Mutations in a nanobody designed against YxaF

Target, the putative HTH-type transcriptional regulator YxaF from Bacillaceae: MKEKENAKDKLIKTASKLFQLQGYHGTGLNQILKESGAPKGSLYYHFPGGKEQLALESVQFTAQSIIKQINEGLNQSTDPIQAIQGFINDLAERFTKESAEEGIPIAAIALETSLSSETLRKACQTAYGSYQDIFSQKLIDAGFKVEKARELGVFLNALIEGSFLLSFTTGTNQPLQIAAEQIPTILKGS

Starting nanobody, numbered sequentially along its chain: DVQLVESGGGLVQPGGSLRLSCAASGFTFSIYTMGWFRQAPGKEREFIGSIFGLSGATFYAVSEKGRFTISRDNSKNTLYLQMNSLRPEDTAVYYCAANRVKDDFYDFDYWGQGTLVTVSS

Computed backbone of the complex, before any changes:
């Protein structure tokens, strides 16, 4: 009884981590079971759609965590420049510690599956859309016109994702620091 | 005053289709996330899906198998739910919901009164 409640959460958390590190095709269900500590029969009980369903729910779990983190970061200031710049600087600071081994949230699944699974493509689209909406809402609250805020939400999402990619391939947080430095220029006059 | 008014419910045969509408007023529709829920007799309210106001991205419950499509028309302040291949287990009261601040995919601040959908021979 207790194991059923814990088993689903353990499976989702373990899958989220492994998909983020190894990608969708690089992660097997047996590895997820073993590393989660969940009972062997629990996977198909909770996820009758198998690996694809588990990946879908893992993307949703990760996105839920990320939007909470973005909201918490942006709420540190009413000034959108300070809030967004501060958020990116915090990402850069965490990168120099442990985040390099965690991978980029959902990016591996998004790149690997968008041409091969409509279900996972849409799940990733929803996750990214939720990130974009938070940035856009912050800008709207600060007086930006809705259409400009939408465009900047997409831009900021792309900027942060690209800066993470470059930070991983260079082994430094400098691309994220550069992104943060550009925020005043990008947002001025808007 | 925020108001959400659902319409388009009714009796439909199994395999049929319905399009539900939700007319919204009292807030800036284009920036709100809108959602659909349903509640069958004696059951808890069940999330169907949502559509984000700014990005326009849709988010469907895992149990949804592609029979339902959520869309919105910001020029008419209206949310839609297109339901196809209806089954008797889709019989429920369908609710429109709205939220501006999104820190939980399933939590909504404003709710409509609901429209009854009955799927029966």
């Amino acid at each position: 009884m207790k194991e059923k409640e814990n088993a689903k959460d353990k499976l989702i958390k373990t899958a989220s981590k492994l998909f983020q590190l190894q990608g969708y095709h690089g992660t097997g269900l047996n590895q997820i079971l073993k590393e989660s500590g969940a009972p062997k029969g629990s996977l198909y009980y909770h996820f009758p759609g198998g690996k694809e369903q588990l990946a879908l729910e893992s993307v949703q779990f990760t996105a839920q965590s990320i939007i909470k983190q973005i909201n918490e970061g942006l709420n540190q200031s009413t000034d959108p420049i300070q809030a967004i710049q501060g958020f990116i600087n915090d990402l850069a600071e965490r990168f120099t510690k442990e985040s390099a081994e965690e991978g980029i949230p959902i990016a591996a699944i998004a790149l690997e599956t968008s041409l091969s699974s409509e279900t996972l493509r849409k799940a990733c689209q929803t996750a990214y859309g939720s990130y974009q909406d938070i940035f856009s809402q912050k800008l709207i609250d600060a007086g930006f016109k809705v259409e400009k805020a939408r465009e900047l939400g997409v831009f900021l999402n792309a900027l942060i994702e690209g800066s993470f990619l470059l930070s991983f391939t260079t082994g430094t947080n400098q691309p994220l620091q550069i992104a943060a430095e550009q925020i005043p220029t990008i947002l001025k006059g808007s | 005053d925020v108001q959400l008014v659902e319409s388009g419910g009714g009796l439909v045969q199994p395999g049929g289709s319905l399009r539900l509408s939700c007319a919204a007023s009292g807030f800036t529709f284009s920036i709100y996330t809108m959602g659909w829920f349903r509640q069958a007799p004696g059951k808890e309210r069940e999330f169907i899906g949502s559509i984000f106001g700014l990005s326009g991205a849709t988010f469907y419950a895992v149990s949804e198998k592609g029979r339902f499509t959520i869309s919105r028309d910001n020029s008419k302040n209206t949310l839609y739910l297109q339901m196809n291949s209806l089954r008797p287990e889709d019989t429920a009261v369908y609710y429109c919901a709205a939220n501006r601040v999104k820190d939980d995919f399933y939590d909504f601040d404003y709710w409509g009164q609901g429209t009854l959908v009955t799927v029966s021979s």

All structures and outcomes here are computed predictions, and none has been measured.

Trial 1 makes Asn99Gly in CDR3, and predicted binding is about unchanged. Neither residue contacts the target consistently. Nearby, binder Asp103 gains a hydrogen bond to target Asn71, while binder Asp103 and Phe105 lose backbone hydrogen bonds with target Gln64. The starting sequence remains the working design.

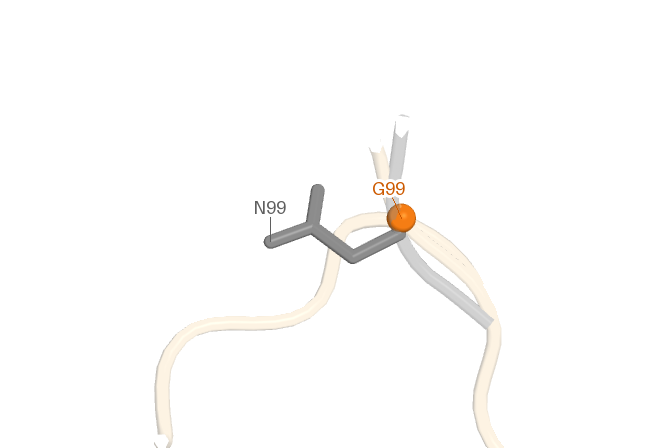
Asn99Gly, with the old side chain gray and the new residue orange; target residues, otherwise blue, are too distant to appear. The close-ups each come from a single predicted structure, whose polar contacts are dashed; the text goes by what most predictions agree on, which may be fewer bonds.

Trial 2 combines Arg100Ser, Lys102His and Asp104Thr in CDR3, and the modelled interaction gets much weaker. Previously, binder Arg100 forms a salt bridge with target Asp141 and a hydrogen bond to Gln137, binder Lys102 has a backbone hydrogen bond with target Asn71, and binder Asp104 only grazes the surface. The variant cannot be placed reliably and is dropped. Losing the arginine is a plausible cause, though not isolated here.

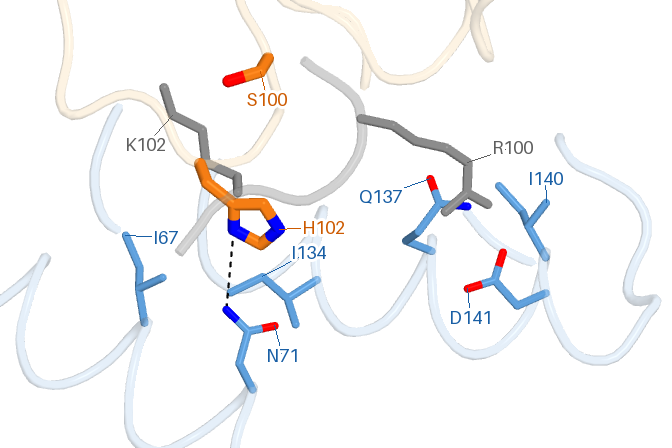
Lys102His and Arg100Ser near target Asn71, Gln137 and Asp141.

Trial 3 makes Phe52Gln and Gly53Glu in CDR2, which is expected to reduce affinity sharply. Binder Phe52 originally rests against target Gly129, Ser130 and Asp133, and binder Gly53 brushes that same aspartate. No dependable complex emerges, perhaps because the pair removes aromatic packing and brings two negative charges together. Neither mutation is kept.

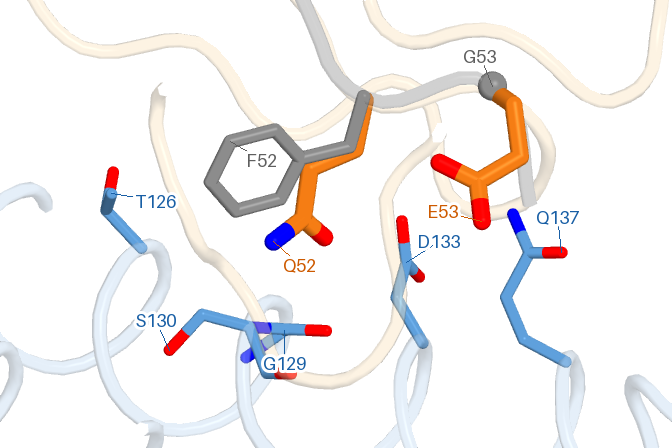
Phe52Gln and Gly53Glu, overlaid on the earlier pose, near target Gly129, Ser130 and Asp133.

Trial 4 pairs Thr58Asp in CDR2 with Asp103Thr in CDR3, and predicted binding is stronger. Binder Asp58 keeps the backbone hydrogen bond with target Thr126 and adds a salt bridge to target Lys122, which neutral threonine cannot form. Binder position 103 trades its backbone hydrogen bond with target Gln64 for packing against Asn71. Either change could account for the gain, and both enter the working design.

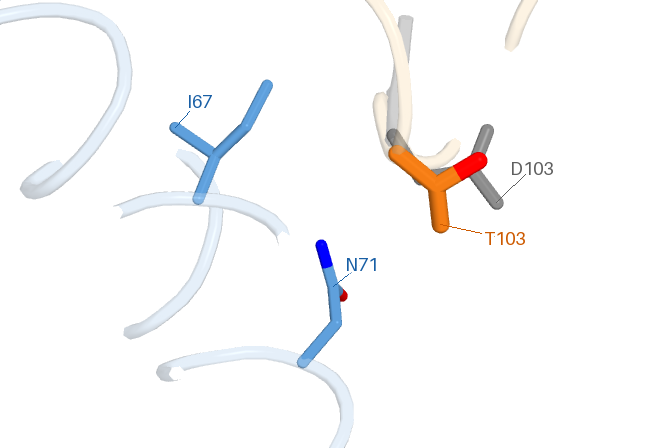
Asp103Thr near target Ile67 and Asn71.

Trial 5 makes Phe59Val in CDR2 and Thr103Val in CDR3, and the modelled interaction gets weaker. Binder Phe59 lies against target Gln60 and Thr126, and binder Thr103 against target Asn71, whereas both valines make only glancing contact. Binder Phe105 also loses its packing with target Ser130. Valine may be too short to replace the ring, and it lacks threonine's hydroxyl, but the effects cannot be separated. Both are discarded.

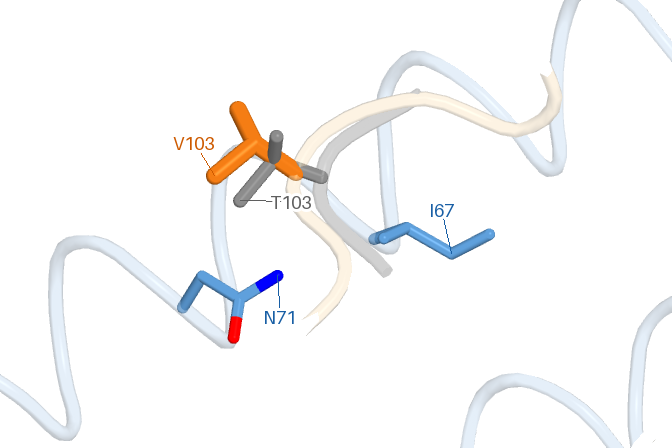
Thr103Val near target Ile67 and Asn71.

Trial 6 introduces Phe52Trp and Phe59Trp in CDR2 with Val101Ile in CDR3, a set expected to enhance affinity. Binder Trp52 keeps target Ser130 and Asp133 and exchanges Thr126 and Gly129 for the hydrophobic Ile67 and Ile134. Binder Trp59 retains the phenylalanine's contacts, adds target Ala63, Ile67 and Ala127, and hydrogen bonds to Ser130, as its indole NH allows. Binder Ile101 settles against target Asp133, Ile134 and Gln137, where valine hardly reaches the surface. The larger side chains probably fill the space along the target helices better, although none can be credited alone. All three join the working design.

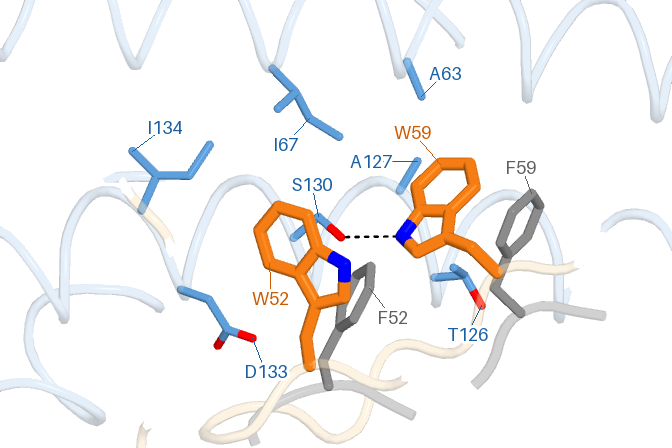
Phe59Trp and Phe52Trp near target Ala63, Ile67, Ser130 and Ile134.

Trial 7 makes Gly56Asn, Asp58Asn and Trp59Pro in CDR2, and predicted binding is far weaker. Binder Gly56 and Asp58 touch the target only lightly in the working model, while binder Trp59 covers a broad patch. The variant has no reliable placement and is set aside. Proline removes the indole and restricts the backbone, making it a likely contributor.

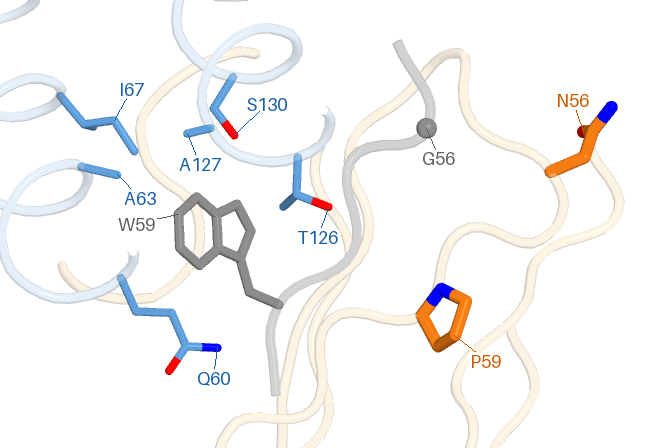
Trp59Pro and Gly56Asn, overlaid on the earlier pose, near target Gln60, Ile67 and Ser130.

Trial 8 combines Leu54Lys, Ser55Met and Asp58Ile in CDR2, and the modelled interaction weakens greatly. Binder Leu54 normally lies against target Asp133, Ser136 and Ile140, and binder Ser55 hydrogen bonds to target Asp133 and the Gly129 backbone. The new contacts are too uncertain to read, but methionine is bulkier than serine and has no hydroxyl, which may disrupt this close fit. The working design stands.

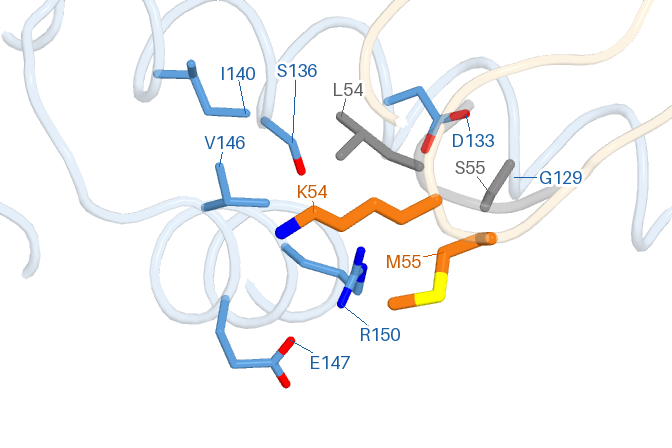
Leu54Lys and Ser55Met, overlaid on the earlier pose, near target Gly129, Asp133, Ile140 and Arg150.

Trial 9 tests Arg100His in CDR3, which is expected to reduce affinity. Histidine contacts and hydrogen bonds to target Gln137, but the salt bridge to target Asp141 disappears, as does packing between binder Ile31 and target Ile140. A shorter, mostly neutral side chain apparently cannot replace arginine's reach and charge, and Arg100 stays.

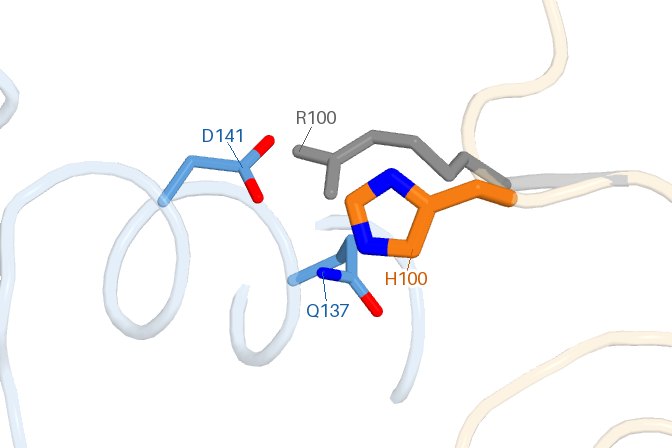
Arg100His near target Gln137 and Asp141.

Trial 10 tests Trp59Ile in CDR2, and predicted binding is much weaker. The model no longer settles on a trustworthy complex. This single mutation suggests that hydrophobicity is not enough here: isoleucine offers neither the flat surface spanning target Ala63, Ile67 and Thr126 nor a side-chain donor for target Ser130. Trp59 is retained.

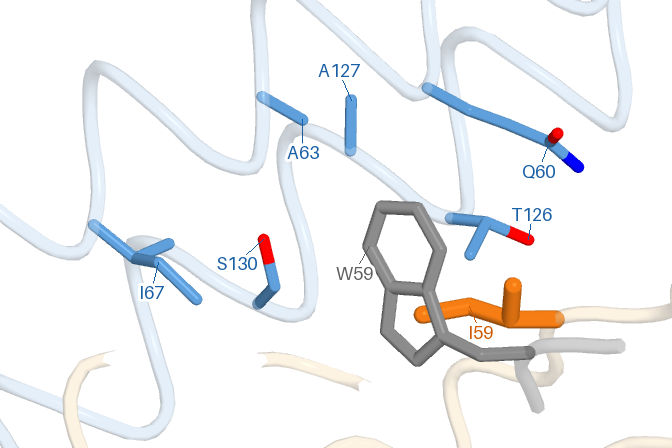
Trp59Ile near target Ala63, Ile67, Thr126 and Ser130.

Trial 11 makes Asn99Gly on the current background, and the modelled interaction gets stronger. Position 99 still has no consistent target contact, but its CDR3 neighbors gain some. Binder Arg100 now leans on target Gln137, binder Ile101 forms a backbone hydrogen bond with that glutamine, and binder Thr103 meets target Lys68. Binder Leu54 and Trp59 each lose some packing. Glycine's flexibility may help the loop settle, and the neutral result in trial 1 suggests that this depends on the mutations adopted since. Gly99 enters the working design.

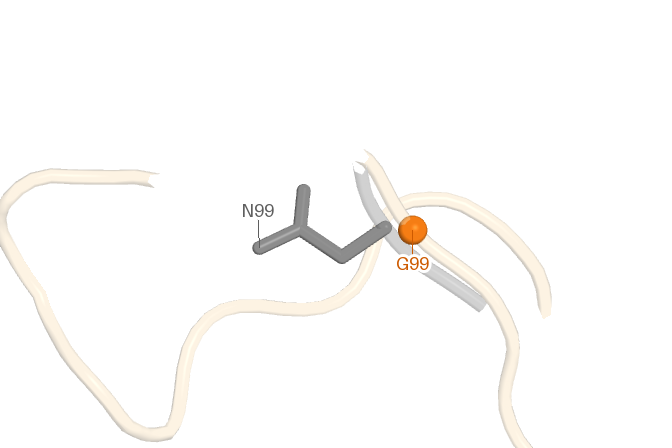
Asn99Gly, with no target residue near enough to draw.

Trial 12 tests Ser55Arg in CDR2, which is expected to reduce affinity greatly. Serine sits tightly against target Gly129 and hydrogen bonds to it and to Asp133. Although arginine could in principle pair with that aspartate, no credible bound arrangement is found. As in trial 8, the site seems too cramped for a long side chain. Ser55 stays.

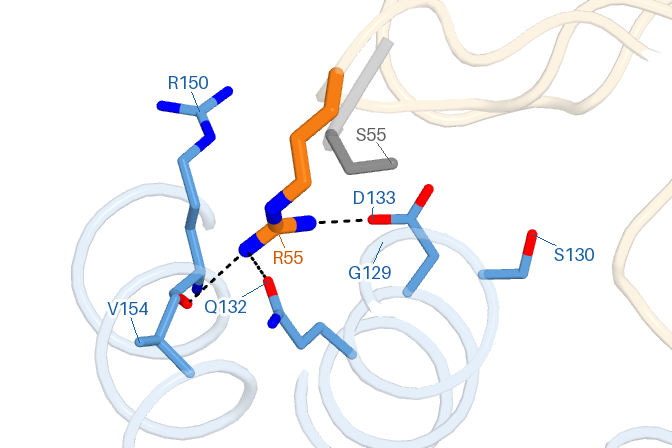
Ser55Arg near target Gly129, Asp133 and Arg150.

Trial 13 makes Ile101His in CDR3, and predicted binding holds about level. Isoleucine's contacts with target Asp133, Ile134 and Gln137 give way to a backbone hydrogen bond with target Asn71. Binder Ile31 and Leu54 pick up target Gln137, while binder Trp59 loses target Ile67. Gains and losses appear to cancel, and the working design keeps Ile101.

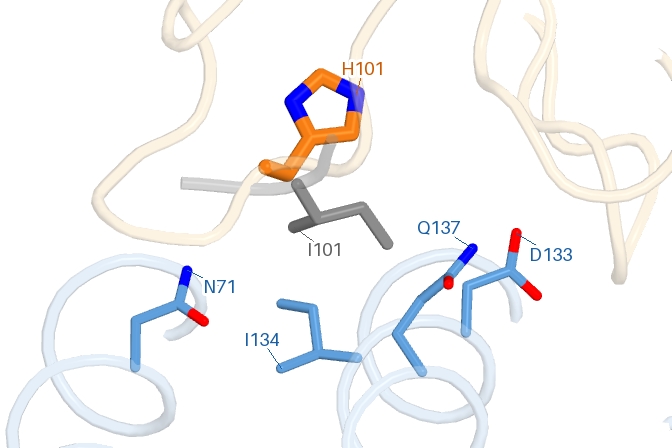
Ile101His near target Asn71, Asp133, Ile134 and Gln137.

Trial 14 combines Trp52Tyr and Ala57Pro in CDR2 with Gly99Asn in CDR3, and the modelled interaction gets far weaker. Beforehand, binder Trp52 contacts target Ile67, Ser130 and Asp133, and binder Ala57 sits against target Thr126 and Gly129. The variant's position is unresolved. A smaller ring, a constrained backbone and the reversal of trial 11 could each contribute, and none is carried forward.

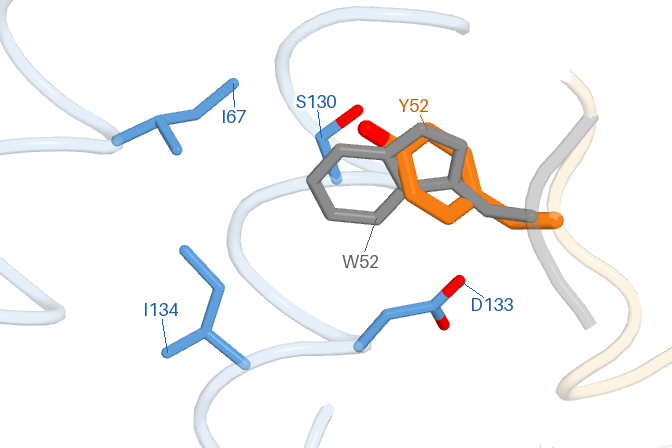
Trp52Tyr, overlaid on the earlier pose, near target Ile67, Ser130, Asp133 and Ile134.

Trial 15 makes Trp52Phe and Asp58Thr in CDR2 with Thr103Val in CDR3, and predicted binding is much weaker. Binder Phe52 falls short of target Ile67, binder Thr58 loses the hydrogen bonds with target Thr126, and binder Val103 keeps target Lys68 but not Glu72. The backbone hydrogen bond between binder Ile101 and target Gln137 also goes. These losses probably add up, and the set is dropped.

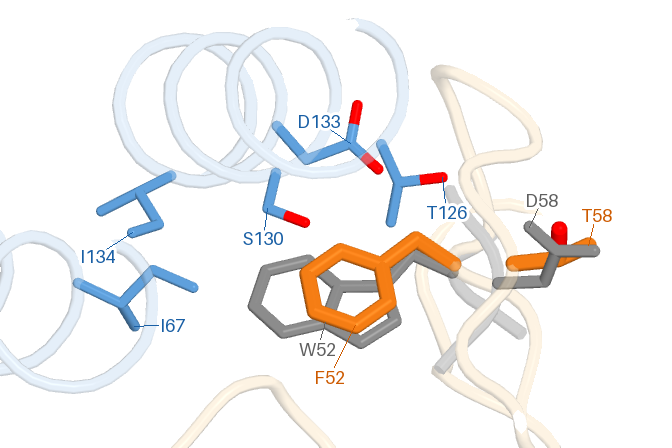
Trp52Phe and Asp58Thr near target Ile67, Thr126, Ser130 and Asp133.

Trial 16 tests Ile101Lys in CDR3, which is expected to reduce affinity. Lysine gains a salt bridge with target Asp141 but gives up isoleucine's packing. Histidine loses that packing too without a penalty, so the cause may lie elsewhere, possibly in the hydrogen bond from binder Trp59 to target Ser130, which survives with histidine and breaks here. Ile101 remains.

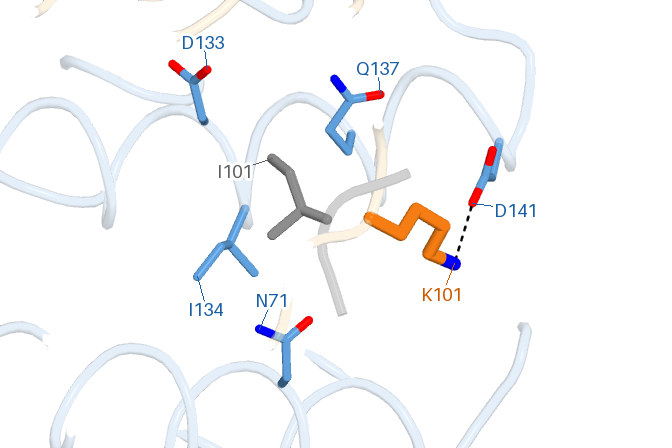
Ile101Lys near target Ile134, Gln137 and Asp141.

The best design overall comes from trial 11 and carries Phe52Trp, Thr58Asp, Phe59Trp, Asn99Gly, Val101Ile and Asp103Thr. Its interface is modelled with confidence, and its predicted binding is far stronger than at the start.

Final sequence: DVQLVESGGGLVQPGGSLRLSCAASGFTFSIYTMGWFRQAPGKEREFIGSIWGLSGADWYAVSEKGRFTISRDNSKNTLYLQMNSLRPEDTAVYYCAAGRIKTDFYDFDYWGQGTLVTVSS

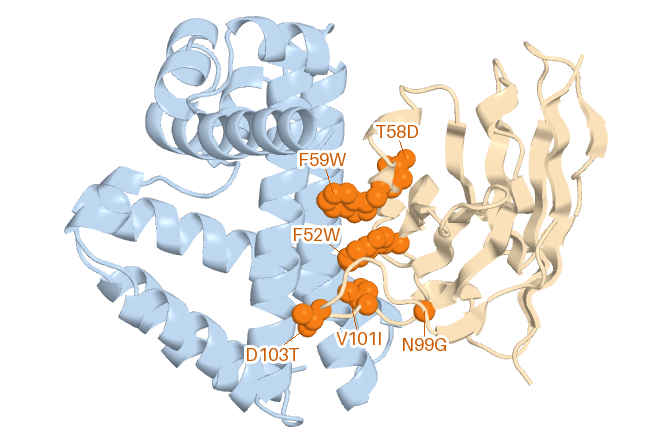
The final complex, with the target pale blue, the binder pale orange and side chains that differ from the start as orange spheres.

Against this helical face of YxaF, the predictions favor broad aromatic packing supported by polar contacts. In CDR2, that means tryptophans at binder positions 52 and 59 around target Ile67 and Ser130, with the clearest evidence for 59. They also favor a small hydrogen-bonding serine at binder 55 beside target Gly129 and Asp133 and, less certainly, aspartate at binder 58 beside target Thr126.

In CDR3, they favor arginine at 100 to pair with target Asp141, and glycine at 99 once the other mutations are present. Binder position 101 accepts isoleucine or histidine, while threonine at 103 is supported only in combination. The predictions argue against long side chains at 55, nonaromatic replacements at 59, loss of charge at 100 and lysine at 101. Prolines in CDR2 also warrant caution, though they are never tested alone.